# Editing a nanobody against tubulin-specific chaperone A

The target was tubulin-specific chaperone A from *Tremella mesenterica*, possibly a single domain of it.

Target sequence: MADDDFWVAEVIKQLDIKKGSLQRLWKEEQLYLKEVAEAQAQLDKLKQEGADGADVRNAAKIQQEAIKMVWRSRESTGQALRELNVFLDGSSGEELIMNTQSYQSALALSEEVTAASQAEINKRDASPSNV

Starting nanobody: QVQLQESGGGLVQAGGSLRLSCAASRSSYLILSMNWYRQPPGMQRELVATITARGTTNYADSVKGRFTISRDRARNTVYLQMNSLKPEDTGVYYCNALIVPLSRSPIEQYWGQGTQVTVSS

The site lay on target helices, spanning Trp71 to Asp89 and Tyr103 to Asp125. Residues are numbered sequentially along each chain, not by an antibody scheme. Every structure and effect on binding was computed, and none was measured. Each variant was compared with the template, the best design up to that point.

## The middle of CDR3

The first variant had phenylalanine in place of Pro101, a binder residue that only grazed the target's Arg82. Predicted affinity decreased. The backbone at 101 gained a hydrogen bond to target Gln79, but binder Thr56 lost target Glu111 and binder Ile107 left target Leu81. The bulky ring may have shifted how the loop sat.

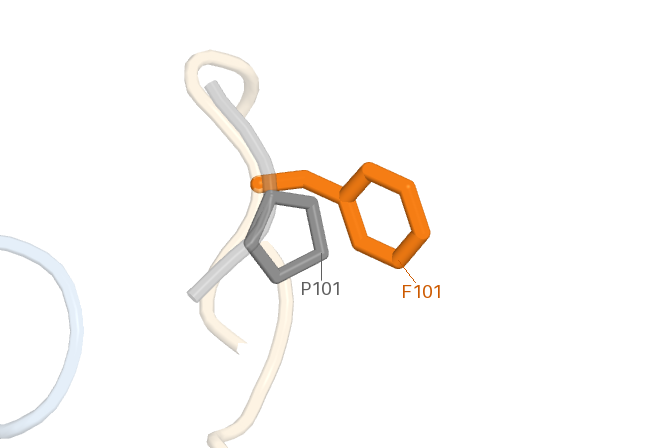
Phenylalanine in place of Pro101, with the old side chain gray and the new one orange; target residues, blue in close-ups, are too distant to appear here. Dashes in these pictures mark polar contacts in a single prediction; a bond that most other predictions lack is treated as absent in the text.

Next came glutamate in place of Arg104, which hydrogen-bonded to the target's Ser76 and Gln79. This edit was expected to hurt. The glutamate lay against target Glu75, and repulsion between the neighboring negative charges was the likely cost.

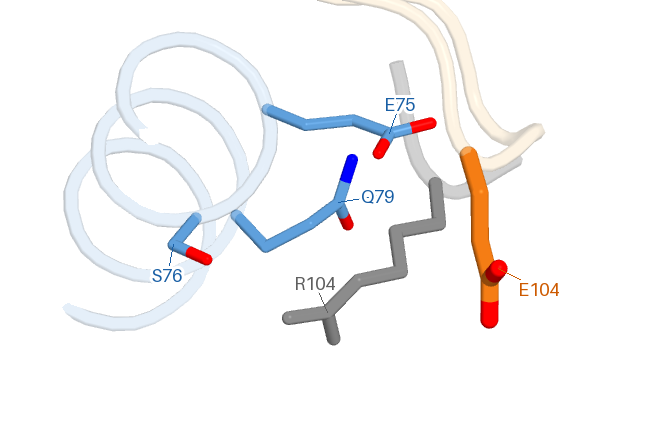
Glutamate in place of Arg104, with target Glu75, Ser76 and Gln79.

Valine was tried in place of Ser105, which brushed the target's Arg74, Glu75 and Gly78. Predicted affinity decreased sharply, and the starting design remained the template. Valine made little contact itself, while binder Asn35 and Tyr37 lost their hydrogen bonds to target Gln118 and Asn122. A branched side chain here may have displaced the nanobody.

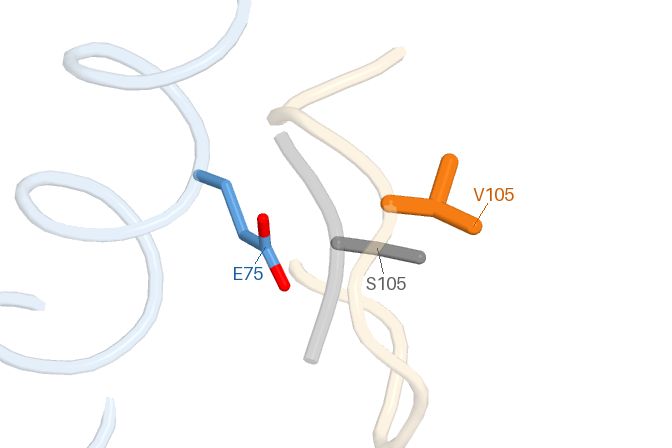
Valine in place of Ser105, beside target Glu75.

## CDR2

Glutamine went in place of Arg54, which formed a salt bridge with the target's Asp89 and rested against its Leu107. The edit was expected to help, and this variant became the template. Gln54 hydrogen-bonded to target Asn85 and Asp89 and lay against Leu88 and Leu107. Elsewhere, binder Asn96 gained a bond to target Gln118, while binder Gln109 lost its bond to Asp125. A shorter, neutral amide probably suited this partly polar, partly hydrophobic patch well enough to outweigh the salt bridge.

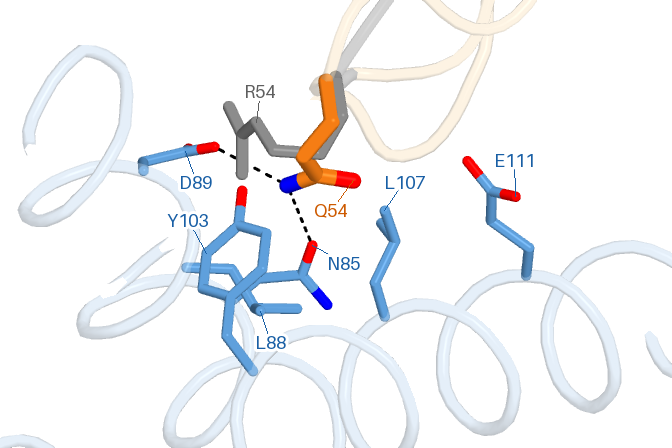
Glutamine in place of Arg54, with target Asn85, Leu88, Asp89 and Leu107 among the residues drawn.

## CDR3 and its base

The next edit put serine in place of Gln109, which hydrogen-bonded to the target's Gln118 and Asn122 and leaned on Ile121. A decrease in predicted affinity followed. Serine only skimmed Gln118 and Ile121, and binder Asn96 also lost its bond to Gln118. On this template, serine seemed too short to reach the helix.

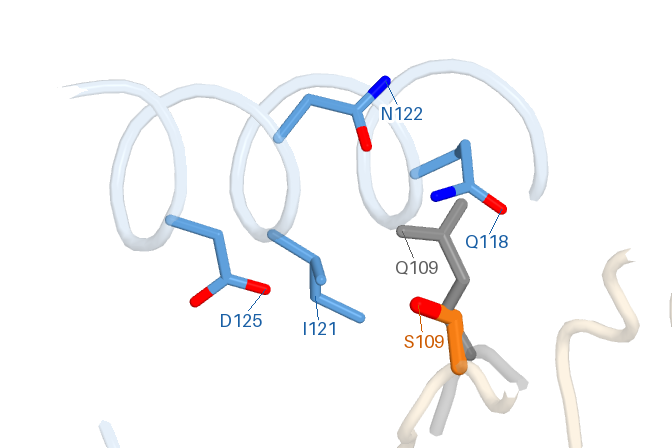
Serine in place of Gln109, with target Gln118, Ile121, Asn122 and Asp125.

Asparagine was tried in place of Arg104, which on this template formed a salt bridge with target Glu75 and a hydrogen bond to Ser76. The change was expected to hurt. Asparagine made only glancing contact with Glu75 and Gln79. Together with the glutamate variant, this suggested that arginine's reach and positive charge suited the spot.

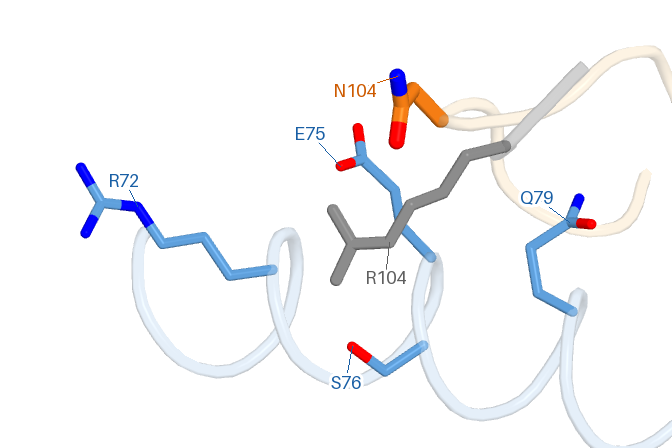
Asparagine in place of Arg104, with target Arg72, Glu75, Ser76 and Gln79.

Another variant carried aspartate in place of Asn96, a hydrogen-bond partner of the target's Gln118. Predicted affinity decreased. Aspartate kept that bond, but binder Gln109 lost its own to Gln118. Replacing an amide with a charged group that only accepts hydrogen bonds may have upset the shared network.

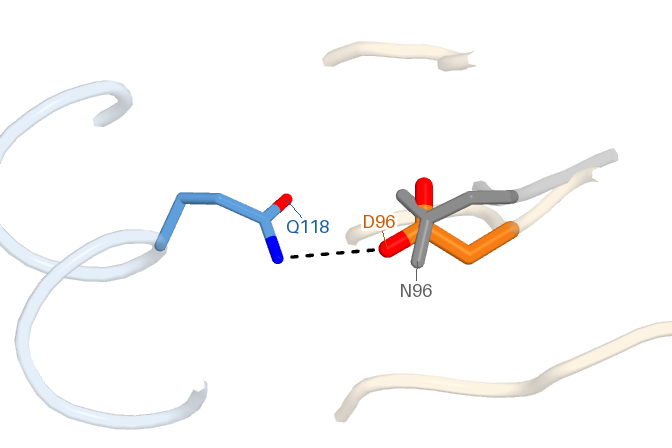
Aspartate in place of Asn96, beside target Gln118.

Arginine then went in place of Ser105, which lightly touched the target's Arg74, Glu75, Gly78 and Gln79. This was expected to hurt badly. Arginine formed no salt bridge with Glu75 and merely grazed Gln79. Binder Tyr37 and Asn96 lost their bonds to target Gln118, and binder Ile107 moved from target Leu81 to Gly78 and Ser117. The loop had apparently rearranged around the long side chain.

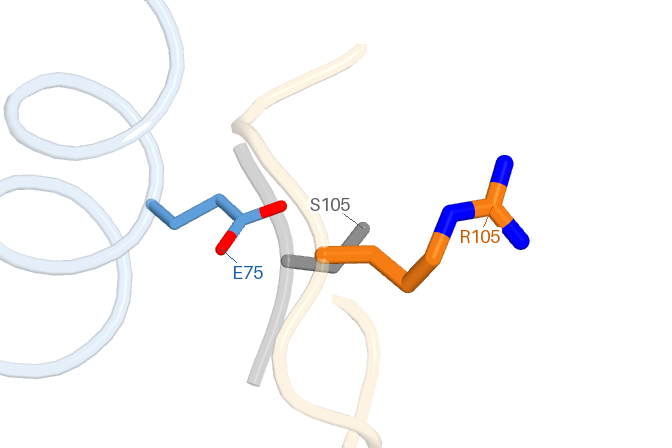
Arginine in place of Ser105, beside target Glu75.

Valine in place of the lightly engaged Ser105 came up again, now on the Gln54 template. Predicted affinity decreased, though less steeply than before. Valine just brushed target Glu75. Binder Glu108 gained a salt bridge to target Arg124, but binder Tyr37 and Asn96 lost their bonds to Gln118, and binder Arg104 lost its bond to Ser76. Those losses probably outweighed the gain.

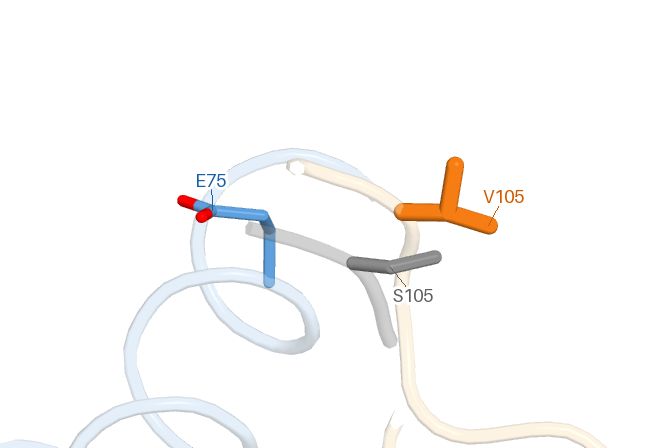
Valine in place of Ser105, with target Glu75 alongside.

Histidine in place of Ser105 set a ring where serine had skimmed the helix. It was expected to hurt. The ring scarcely met target Glu75 and Gln79, and the contacts elsewhere changed as in the preceding variant. With three different larger residues faring poorly, size looked like the common problem.

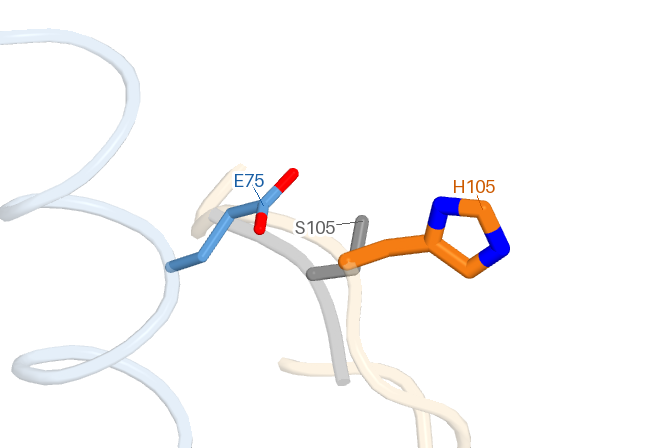
Histidine in place of Ser105, beside target Glu75.

Histidine was also tried in place of Gln109, the partner of target Gln118, Ile121 and Asn122. The decrease in predicted affinity was large. Histidine kept Gln118 and Ile121 but bonded to Asp125 instead of Asn122, while binder Arg104 lost target Ser76 and binder Ile107 left Leu81. The rigid ring may have imitated glutamine poorly, although the contacts did not explain so large an effect.

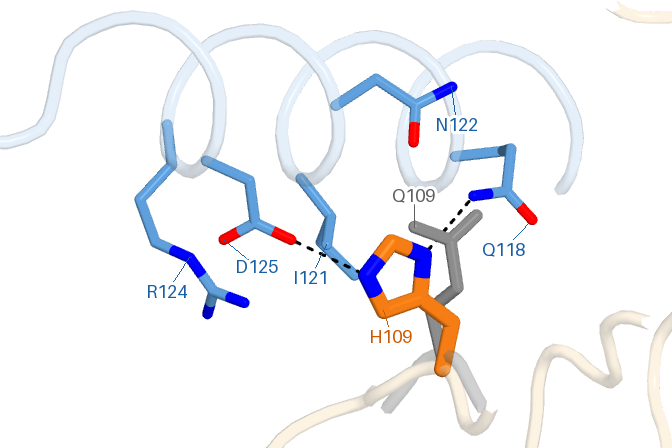
Histidine in place of Gln109, with target Gln118, Ile121, Asn122, Arg124 and Asp125.

Isoleucine went in place of Leu98, which sat against the target's Thr114 and Gln118. Predicted affinity decreased. Isoleucine retained only Gln118, and binder Leu32 and Ile107 both came off target Leu81. Moving the branch closer to the backbone probably spoiled the fit of this hydrophobic cluster.

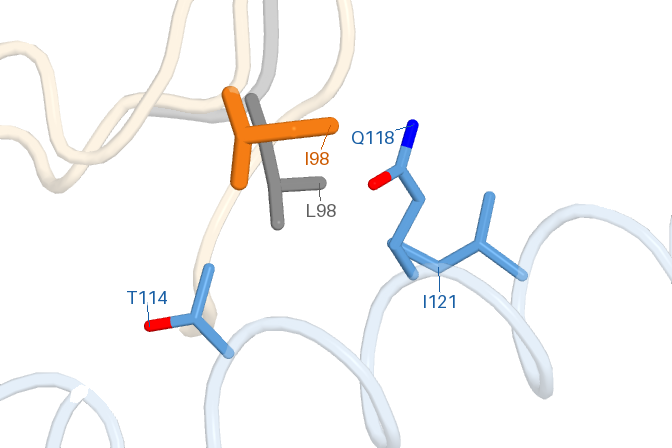
Isoleucine in place of Leu98, with target Thr114, Gln118 and Ile121.

The next variant had leucine in place of Pro106, which rested on the target's Trp71, Arg74 and Glu75. Predicted affinity increased, and Leu106 joined Gln54 in the template. Leucine touched the same residues, but its neighbors adjusted. Binder Ser105 settled against target Glu75 and Gln79, binder Arg104 traded its Ser76 bond for a backbone bond to Arg82, and binder Val100 left Gly78. Leucine may have covered the tryptophan better while freeing the backbone from proline's ring.

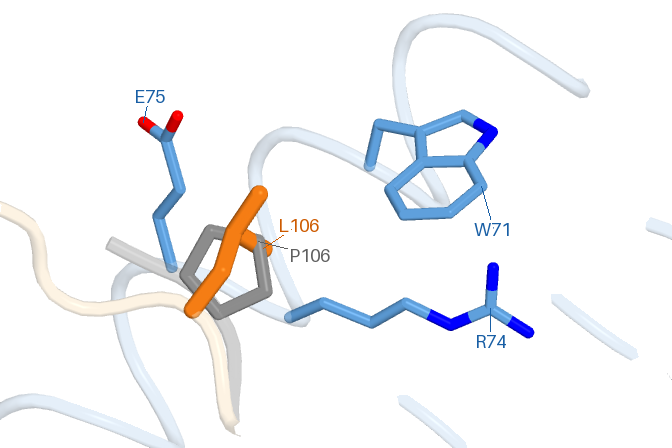
Leucine in place of Pro106, with target Trp71, Arg74 and Glu75.

Glycine was put in place of Pro101, whose backbone now hydrogen-bonded to target Arg82. Predicted affinity was essentially unchanged, and the template kept proline. The backbone bond survived, as it needed no side chain, and gains and losses elsewhere appeared to cancel. Removing bulk here seemed easier than adding it, although phenylalanine had been tried on a different template.

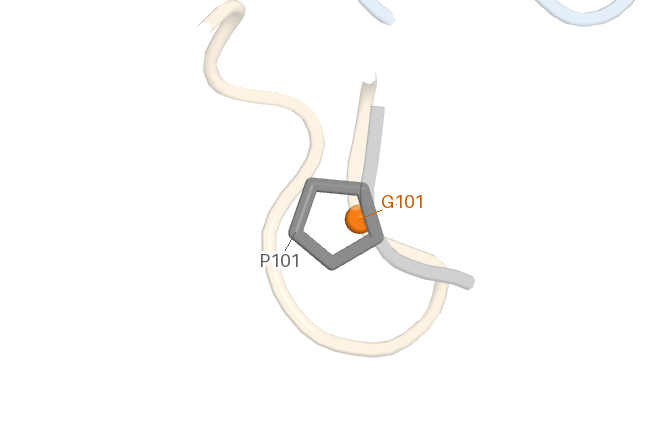
Glycine in place of Pro101, with no target residue near enough to draw.

Serine in place of Gln109 returned on the Leu106 template, where glutamine still contacted target Gln118, Ile121 and Asn122. It was expected neither to help nor to hurt, and glutamine stayed. This time serine hydrogen-bonded to Gln118 and lay against Ile121, although binder Tyr37 and Asn96 lost their Gln118 bonds. The altered loop may have brought the short side chain within reach.

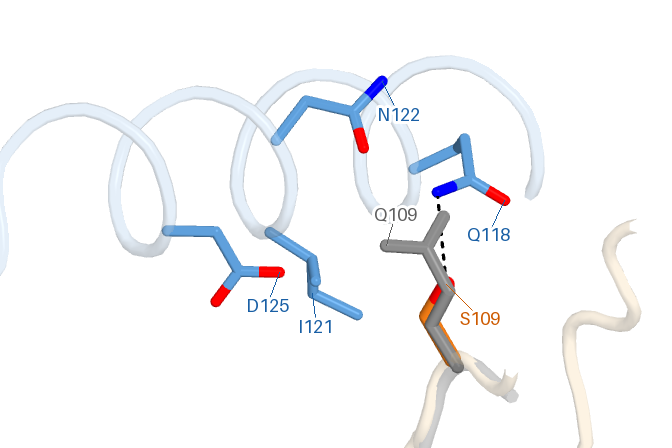
Serine in place of Gln109, near target Gln118, Ile121, Asn122 and Asp125.

## CDR1

Phenylalanine was tried in place of Leu32, which nestled against the target's Leu81. Predicted affinity decreased greatly. The ring kept Leu81 and also reached target Arg82 and Asn85, so the contacts did not account for the result. Crowding in a space suited to leucine was one possibility.

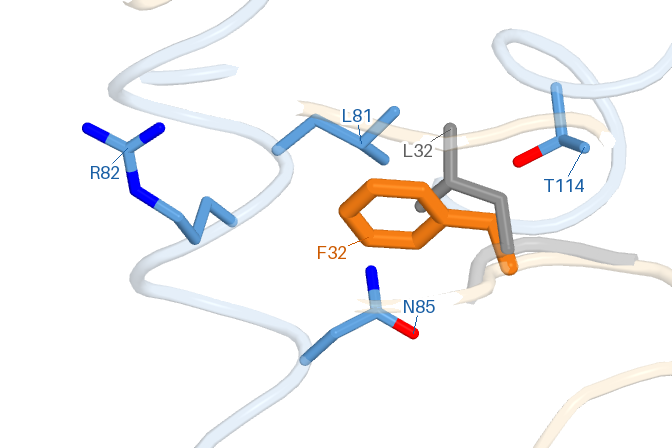
Phenylalanine in place of Leu32, with target Leu81, Arg82, Asn85 and Thr114.

## The whole interface

The best design carried glutamine in place of Arg54 and leucine in place of Pro106. Its predicted affinity was far above that of the start, and its interface was modelled with confidence.

Final nanobody: QVQLQESGGGLVQAGGSLRLSCAASRSSYLILSMNWYRQPPGMQRELVATITAQGTTNYADSVKGRFTISRDRARNTVYLQMNSLKPEDTGVYYCNALIVPLSRSLIEQYWGQGTQVTVSS

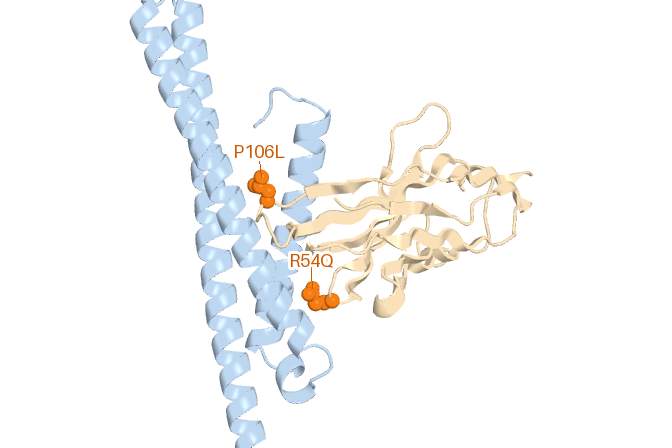
The final complex, with the target pale blue, the binder pale orange and the side chains that differ from the start as orange spheres.

The predictions favored a neutral amide at binder position 54, facing target Asn85, Leu88 and Asp89, and leucine at 106, facing Trp71. They preferred leucine at 32 and 98, against target Leu81 and Thr114, along with arginine at 104 and a small serine at 105. Around target Gln118 and Asn122, the favored design kept a neutral hydrogen-bond network of binder Asn35, Tyr37, Asn96 and Gln109, with serine tolerated at 109 only once Leu106 was present. Binder Thr52 and Thr56 held target Glu111, and binder Arg73 paired with Asp89, though these positions were never edited.

The predictions argued against aromatic rings at binder positions 32, 101 and 109, negative charge at 96 or 104, a short amide at 104, isoleucine at 98 and added bulk at 105.